# A nanobody against an exposed strand of a Vibrio DUF2358 protein

The starting design was a nanobody modelled with its CDR3 lying along a strand of the DUF2358 domain-containing protein from Vibrio viridaestus. All structures and binding effects here are computed estimates that would still need testing in the lab.

Target sequence: MVIFPLQGRQISSELCHELSEFLTANKGMFEQRLIPDFSHIDHMAHNVNGITVDAVEYIKDQRYRLKYHCDWELFRGCSDIQSSGVERDSVTFTLKTDGQIDIRFIDSTDHDTCNEF

Starting nanobody: QVQLQESGGGLVQAGGSLRLSCAASRSISDFISMNWYRQPPGMQRELVATIKSGGSINYADSVKGRFTISRDRARNTVYLQMNSLKPEDTGVYYCNALLFDSETGRYESYWGQGTQVTVSS

Computed backbone of the complex, before any changes:
């Protein structure tokens, strides 16, 4: 993950707007792990344009909430049905004092190959 | 915009019961469906129960007979009654709602923030 430039500032709610802009600019680094498979809608539904960061909210200590949405589209060729929609969700993250952002992904640690032990 | 607020989670011993609530910021009669999902530690979110606007109800096989979804339209709230809880029911339980926004012509899906359920042996 990229390092947020704290520049000597303290971790607080005052960083929320900057964190939102930073995460938007760097979404390519993490957005794929936030995009669901949309099976609760339709197996043919797919994401368009990655995620959109809606806001960052401060929780407490080093913890924040990233609010985002995923646009999706659906086309059923045989029936010529076209539908679109949006999934609105959130995830928490920790901002460390060195500026490291740790997002608590919904998909968990199952993607971490270092856990072979 | 819709806000969903889960409550009722906690620590309970195996064999115990909990009732989860999901309060919606608008009439739940507007939703196509309301759903409960859970995320066990280290796993993906999985569907637990569904109630559709017409009253149709479905459960995951792992919870049939133990869990009951219901709704209170007057309070705009959906419930999950969880009986005979097992350690494998441990996880974060999320409320989800699906609606069609006639002004935008788009389907909208909303997730709550989740409530932790921990079942000790």
């Amino acid at each position: 993950m990229v390092i947020f430039p704290l520049q000597g500032r303290q971790i607080s709610s005052e960083l929320c707007h900057e964190l939102s802009e930073f995460l938007t600019a760097n979404k390519g680094m993490f957005e794929q792990r936030l995009i669901p498979d949309f099976s609760h809608i339709d197996h043919m539904a797919h994401n368009v344009n990655g995620i959109t960061v809606d806001a960052v909210e401060y929780i407490k200590d080093q913890r924040y909430r990233l609010k985002y949405h995923c646009d999706w589209e659906l086309f059923r060729g045989c029936s010529d049905i076209q539908s679109s929609g949006v999934e609105r969700d959130s995830v928490t993250f920790t901002l460390k004092t060195d500026g490291q952002i740790d997002i608590r992904f919904i998909d968990s640690t199952d993607h971490d190959t270092c856990n072979e032990f | 915009q819709v806000q969903l607020q889960e409550s009722g989670g906690g620590l309970v011993q195996a064999g115990g019961s909990l009732r989860l609530s999901c309060a919606a910021s608008r009439s739940i009669s507007d939703f196509i469906s309301m759903n409960w999902y859970r995320q066990p530690p280290g796993m993906q979110r999985e569907l637990v129960a569904t109630i559709k606007s017409g009253g149709s109800i479905n459960y995951a096989d792992s919870v049939k007979g133990r869990f009951t979804i219901s709704r209170d339209r007057a309070r705009n709230t959906v419930y999950l009654q969880m009986n005979s809880l097992k350690p494998e029911d441990t996880g974060v339980y999320y409320c989800n709602a699906l609606l069609f926004d006639s002004e935008t012509g788009r389907y909208e899906s909303y997730w709550g923030q989740g409530t932790q359920v921990t079942v000790s042996s």

Numbering is sequential along each chain, not an antibody scheme. Binder Y107, S109 and W111 made backbone hydrogen bonds with target S84, V86 and R88, much like an extra strand joining a sheet. Binder R106 and E108 formed salt bridges with target D71 and R88, respectively. In the framework, R45 paired with target D89 and, together with Q39, rested against target I106.

Each trial modified the best design so far, called the reference, and was compared with it. Substitutions always refer to the binder.

## The CDR3 strand and its neighbors

The Y107->V/Y110->F variant showed much weaker predicted binding, and no reliable complex emerged. In the reference, Y107 lay against target W72 and S83, and Y110 against target R88. Valine suits a strand but offers far less surface to a tryptophan. It seemed the likelier culprit, since phenylalanine kept the ring at 110, though the two were not separated.

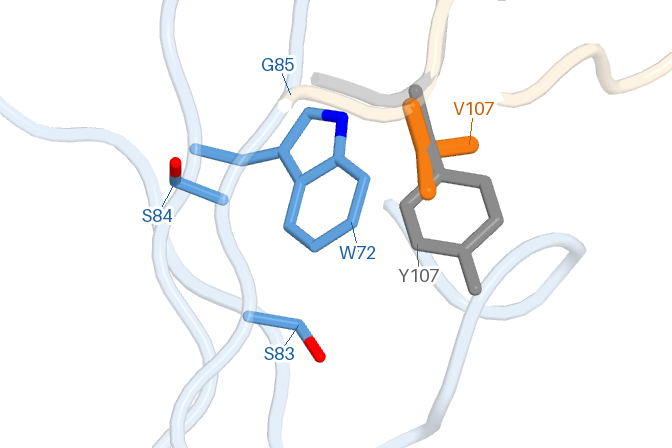
Y107->V near target W72, S83, S84 and G85, with the old side chain gray, the new one orange and target residues blue. Dashes in these pictures mark polar contacts in a single prediction; some don't hold up in repeat predictions, and the text doesn't count them.

For G105->L/S109->E/Y110->D, the predicted outcome was a large loss of affinity, with no dependable placement on the target. G105 had only grazed target S84, whereas S109 had hydrogen-bonded to target E87. Glutamate there would put two acids together, which may have outweighed any attraction between the new aspartate and target R88.

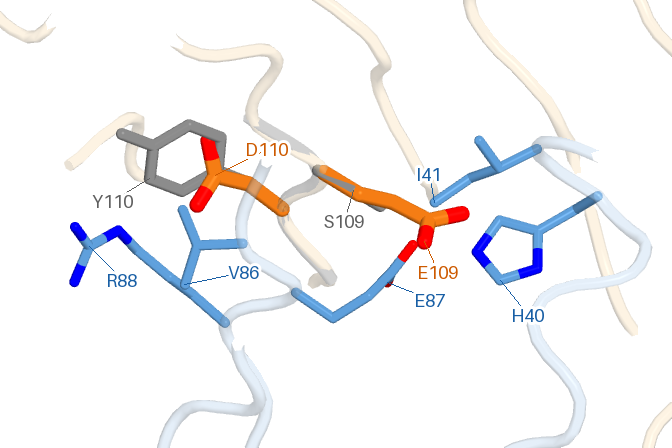
S109->E/Y110->D overlaid on the reference pose near target H40, I41, E87 and R88.

With N96->R/R106->S/Y107->L in place, the binder was predicted to fall far below the reference, and its position became uncertain. N96 had hardly reached target E87, so there was little to lose there. Serine at 106, however, could not form a salt bridge to target D71, and leucine removed the ring beside target W72. Any of the three could have contributed.

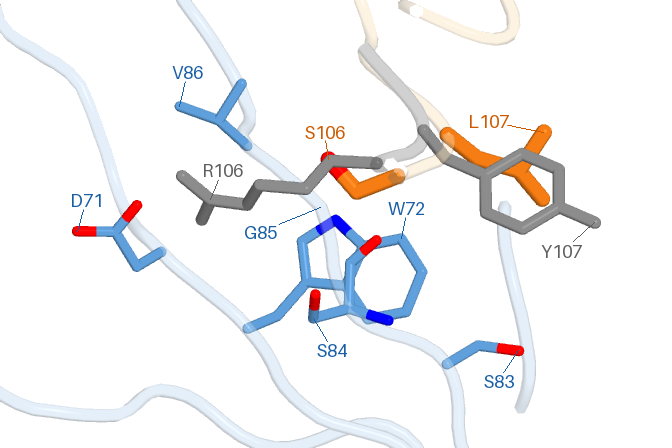
R106->S/Y107->L overlaid on the reference pose near target D71, W72 and S83 to V86.

The R106->H/Y110->Q variant showed improved predicted binding and became the reference. Histidine gave up the bridge to target D71 and the contacts with G85, but stayed against target S84 and hydrogen-bonded to it. Q110 still lay along target R88 and added a hydrogen bond to its backbone, something a flexible amide does well. Binder Q1 also reached target R88, while binder E108 lost touch with target V86. The new polar contacts may have paid for the lost bridge, but neither substitution could be credited alone.

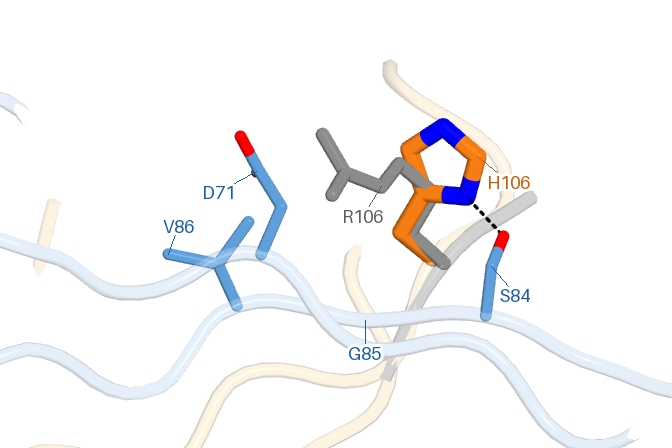
R106->H beside target D71, S84, G85 and V86.

For I57->T/H106->R/Y107->F, the prediction was a gain of affinity, and all three were carried forward. The restored arginine recovered its bridge to target D71 and its hydrogen bond to the G85 backbone. F107 kept the contact with target W72 and the backbone pairing with S84 and V86, suggesting that the tyrosine hydroxyl was dispensable. Position 57, in CDR2, made no lasting contact before or after. Binder E108 regained target V86, and binder Q39 stopped packing on target I106. Having R106 and Q110 together was a plausible, unproven source of the gain.

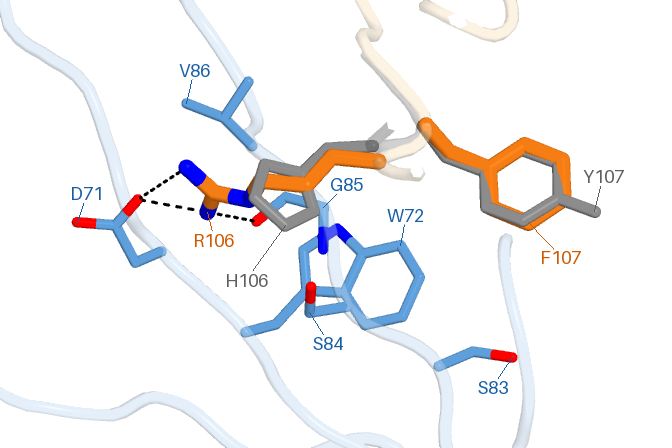
H106->R/Y107->F beside target D71, W72 and S83 to V86.

## The patch at target H40 and E87

With N96->Y in place, the binder was predicted to outperform the reference by a wide margin, and it became the new reference. The short asparagine, at the base of CDR3, had made no persistent contact. Tyrosine reached across to pack against target H40 and E87 and hydrogen-bonded to E87, while binder Q39 settled back against target I106. This gain belonged to a single substitution, probably because a ring with a hydroxyl could both fill the gap and satisfy the carboxylate.

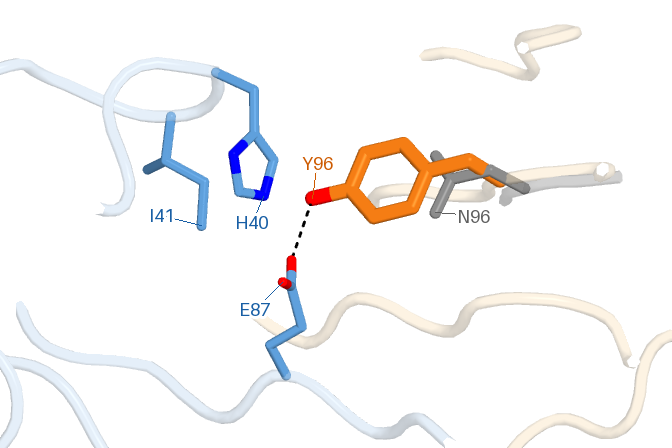
N96->Y beside target H40, I41 and E87.

## The pairing along target S84 to R88

The S109->P variant showed sharply reduced predicted binding and could not be placed with confidence. Serine had paired through its backbone with target V86 and R88, besides hydrogen-bonding to E87. Proline has neither a backbone NH nor a hydroxyl, so it probably broke the pairing in the middle.

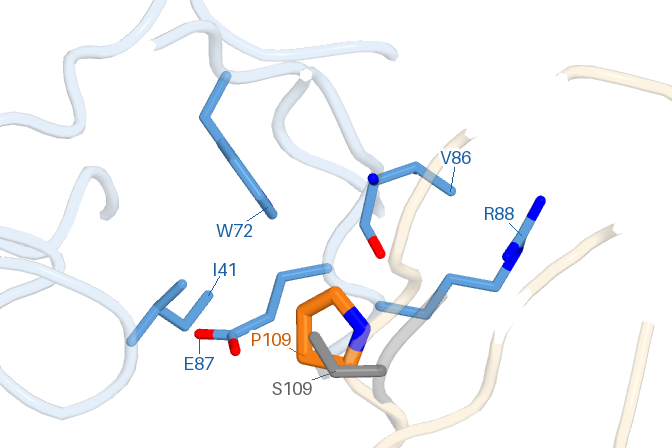
S109->P overlaid on the reference pose near target I41, W72 and V86 to R88.

For R106->N, the predicted outcome was a large loss of affinity, without a settled binding mode. Arginine had stretched along target S84 and G85, hydrogen-bonding to both, and reached D71. Asparagine is short and neutral. Charge was unlikely to be the whole story, since histidine had been tolerated earlier without the bridge, perhaps because its ring covered S84 better.

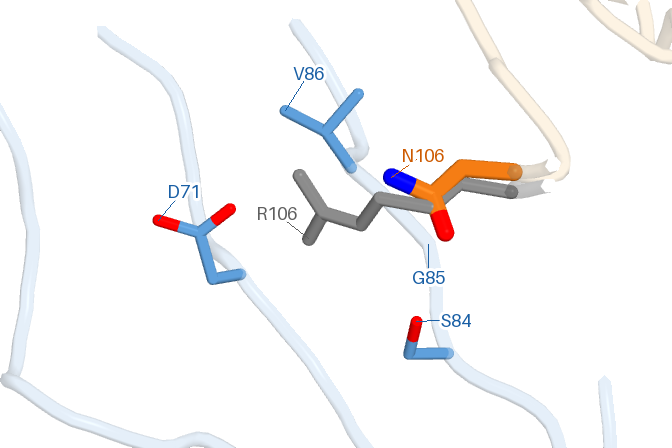
R106->N overlaid on the reference pose near target D71 and S84 to V86.

With R106->A/F107->E in place, the binder was predicted to trail the reference badly, and no convincing complex formed. Alanine stripped away the side chain that reached target D71, while glutamate replaced the ring on target W72 with a charge. Two neighboring anchors were probably lost together.

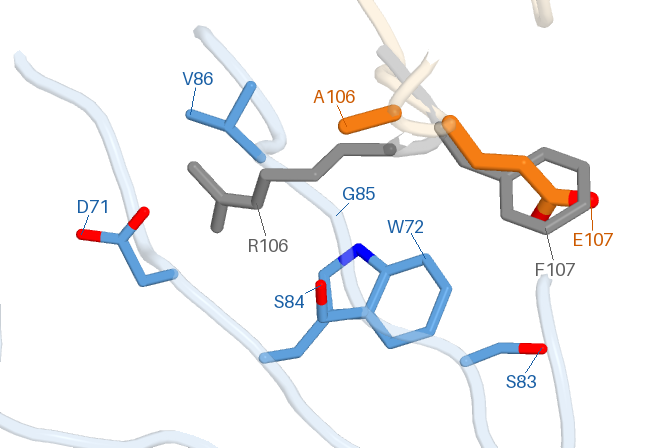
R106->A/F107->E overlaid on the reference pose near target D71, W72 and S83 to V86.

The R106->S/F107->E variant showed greatly reduced predicted binding, again with no trustworthy pose. Serine could in principle hydrogen-bond to target S84, as arginine had, but it did not rescue a design that also carried an acid beside target W72.

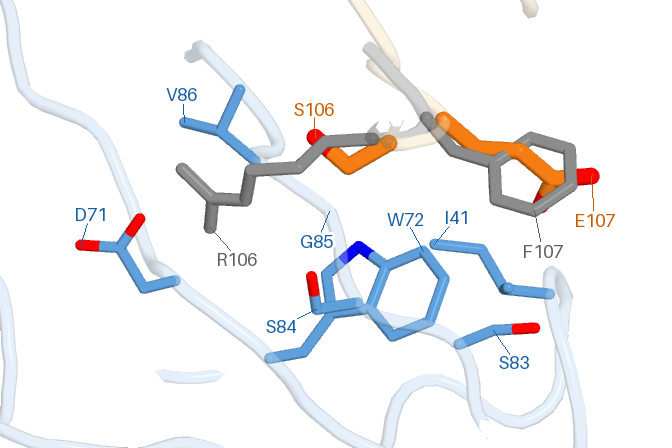
R106->S/F107->E overlaid on the reference pose near target I41, D71, W72 and S83 to V86.

For E108->Q/S109->E, the prediction was a steep drop in affinity, with the binder's placement unresolved. E108 had lain on target V86 and formed a salt bridge with R88, and glutamine kept its shape without its charge. Glutamate at 109 again faced target E87. Because 109 changed too, the value of the E108 bridge remained unknown.

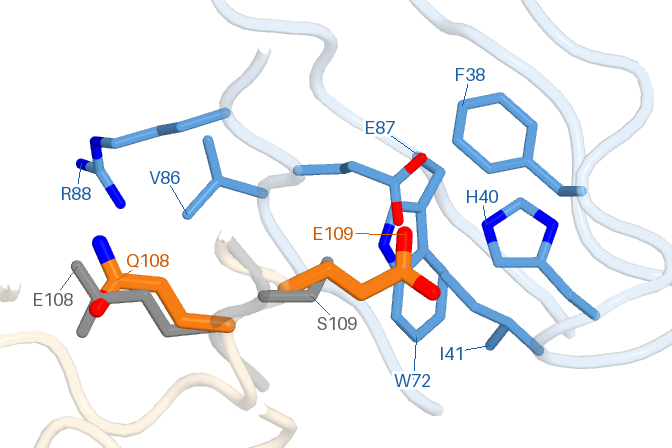
E108->Q/S109->E overlaid on the reference pose near target F38, H40, I41 and V86 to R88.

With R106->F/F107->N/S109->K in place, the binder was predicted to do far worse than the reference and found no reliable pose. Phenylalanine could not reproduce arginine's polar side-chain contacts, asparagine offered little surface to target W72, and lysine was much longer than the serine beside target E87. The blame could not be divided among them.

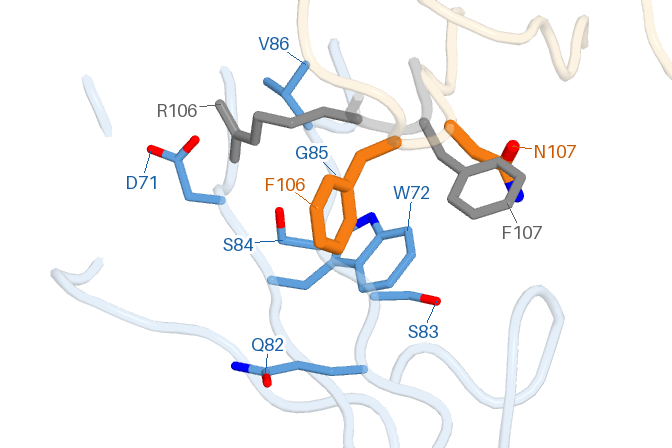
R106->F/F107->N overlaid on the reference pose near target D71, W72 and Q82 to V86.

The S109->V variant showed a large reduction in predicted binding, and its orientation on the target was left in doubt. Unlike proline, valine keeps the backbone NH used for pairing, so this result pointed to the side chain itself. The lost hydrogen bond to target E87, the added branched bulk, or both probably mattered.

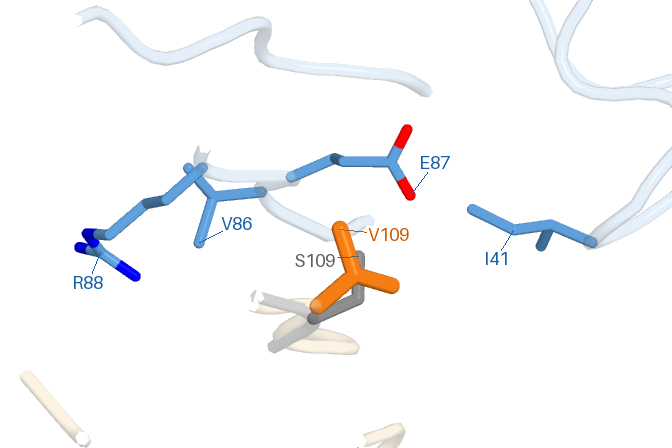
S109->V overlaid on the reference pose near target I41 and V86 to R88.

For S109->K/Q110->D, the predicted outcome was a heavy loss of affinity, with no well-defined complex. On paper the charges fitted, lysine opposite target E87 and aspartate opposite target R88. But lysine may have been too large for the serine's place, and aspartate could not donate the side-chain hydrogen bond that glutamine appeared to give the R88 backbone.

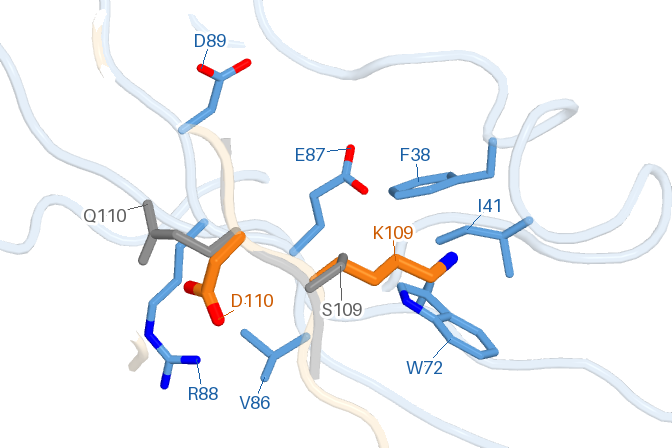
S109->K/Q110->D overlaid on the reference pose near target I41, W72 and V86 to D89.

## Side chains facing target H40, W72 and R88

With Y96->R in place, the binder was predicted to underperform the reference, although it stayed docked. Arginine formed a salt bridge with target E87 but lost tyrosine's packing against H40 and E87. This site apparently rewarded a ring plus a hydrogen bond more than a complementary charge.

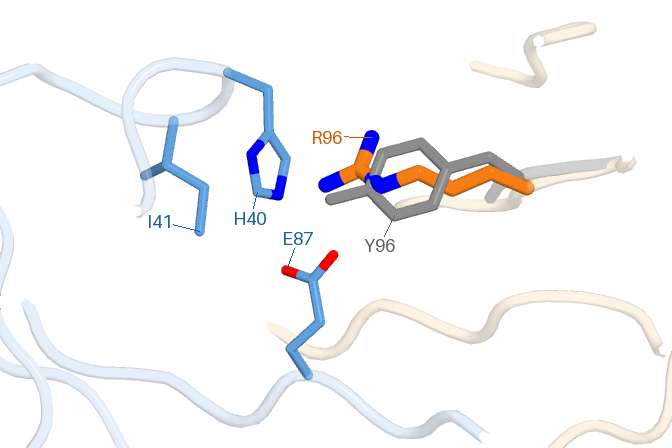
Y96->R beside target H40, I41 and E87.

The F107->R/Q110->Y variant showed far weaker predicted binding and lacked a credible pose. It replaced both the ring on target W72 and the amide bonded to the target R88 backbone. Tyrosine at 110 had been compatible with docking in the starting design, so suspicion fell mainly on arginine at 107, though it was not tested alone.

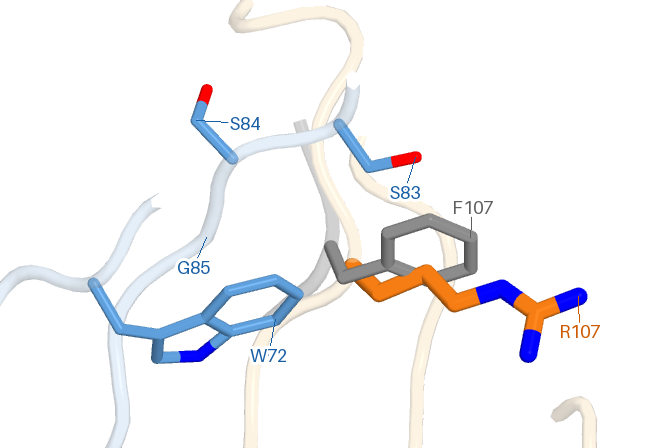
F107->R overlaid on the reference pose near target W72, S83, S84 and G85.

## The whole interface

The best design was the one completed by N96->Y, carrying I57->T/N96->Y/Y107->F/Y110->Q relative to the start. It was predicted to bind far better than the starting nanobody, with a confidently modelled interface.

Final nanobody: QVQLQESGGGLVQAGGSLRLSCAASRSISDFISMNWYRQPPGMQRELVATIKSGGSTNYADSVKGRFTISRDRARNTVYLQMNSLKPEDTGVYYCYALLFDSETGRFESQWGQGTQVTVSS

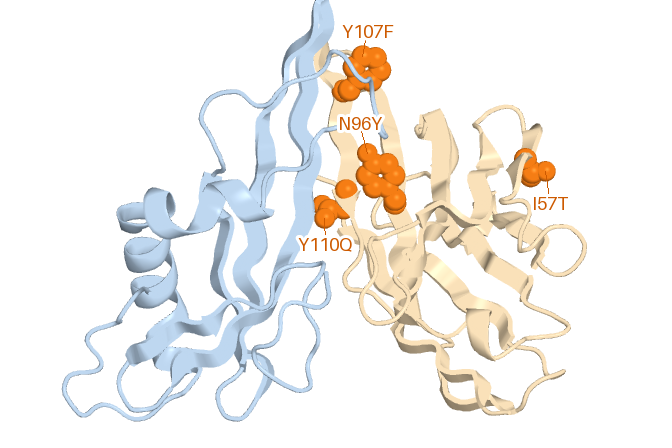
The final complex, with the target pale blue, the binder pale orange and side chains that differ from the start as orange spheres.

The predictions favored keeping the backbone pairing of binder 107, 109 and 111 with target S84 to R88. Along that strand, they favored arginine at 106 for target D71 and G85, an aromatic ring at 107 for target W72, and small, polar serine at 109 for target E87. Binder E108 and Q110 served target R88, although neither was tested in isolation. The clearest single gain came from tyrosine at 96, covering target H40 and E87. The framework contacts of Q39 and R45 with target I106 and D89 persisted but were never probed.

The models argued against proline or valine at 109, asparagine at 106, and trading the ring at 96 for arginine. Every combination with a charged residue at 109 or a non-aromatic one at 107 also fared badly. Overall, the predictions favored side chains that fit snugly and preserved the pairing over those that merely offered an opposite charge.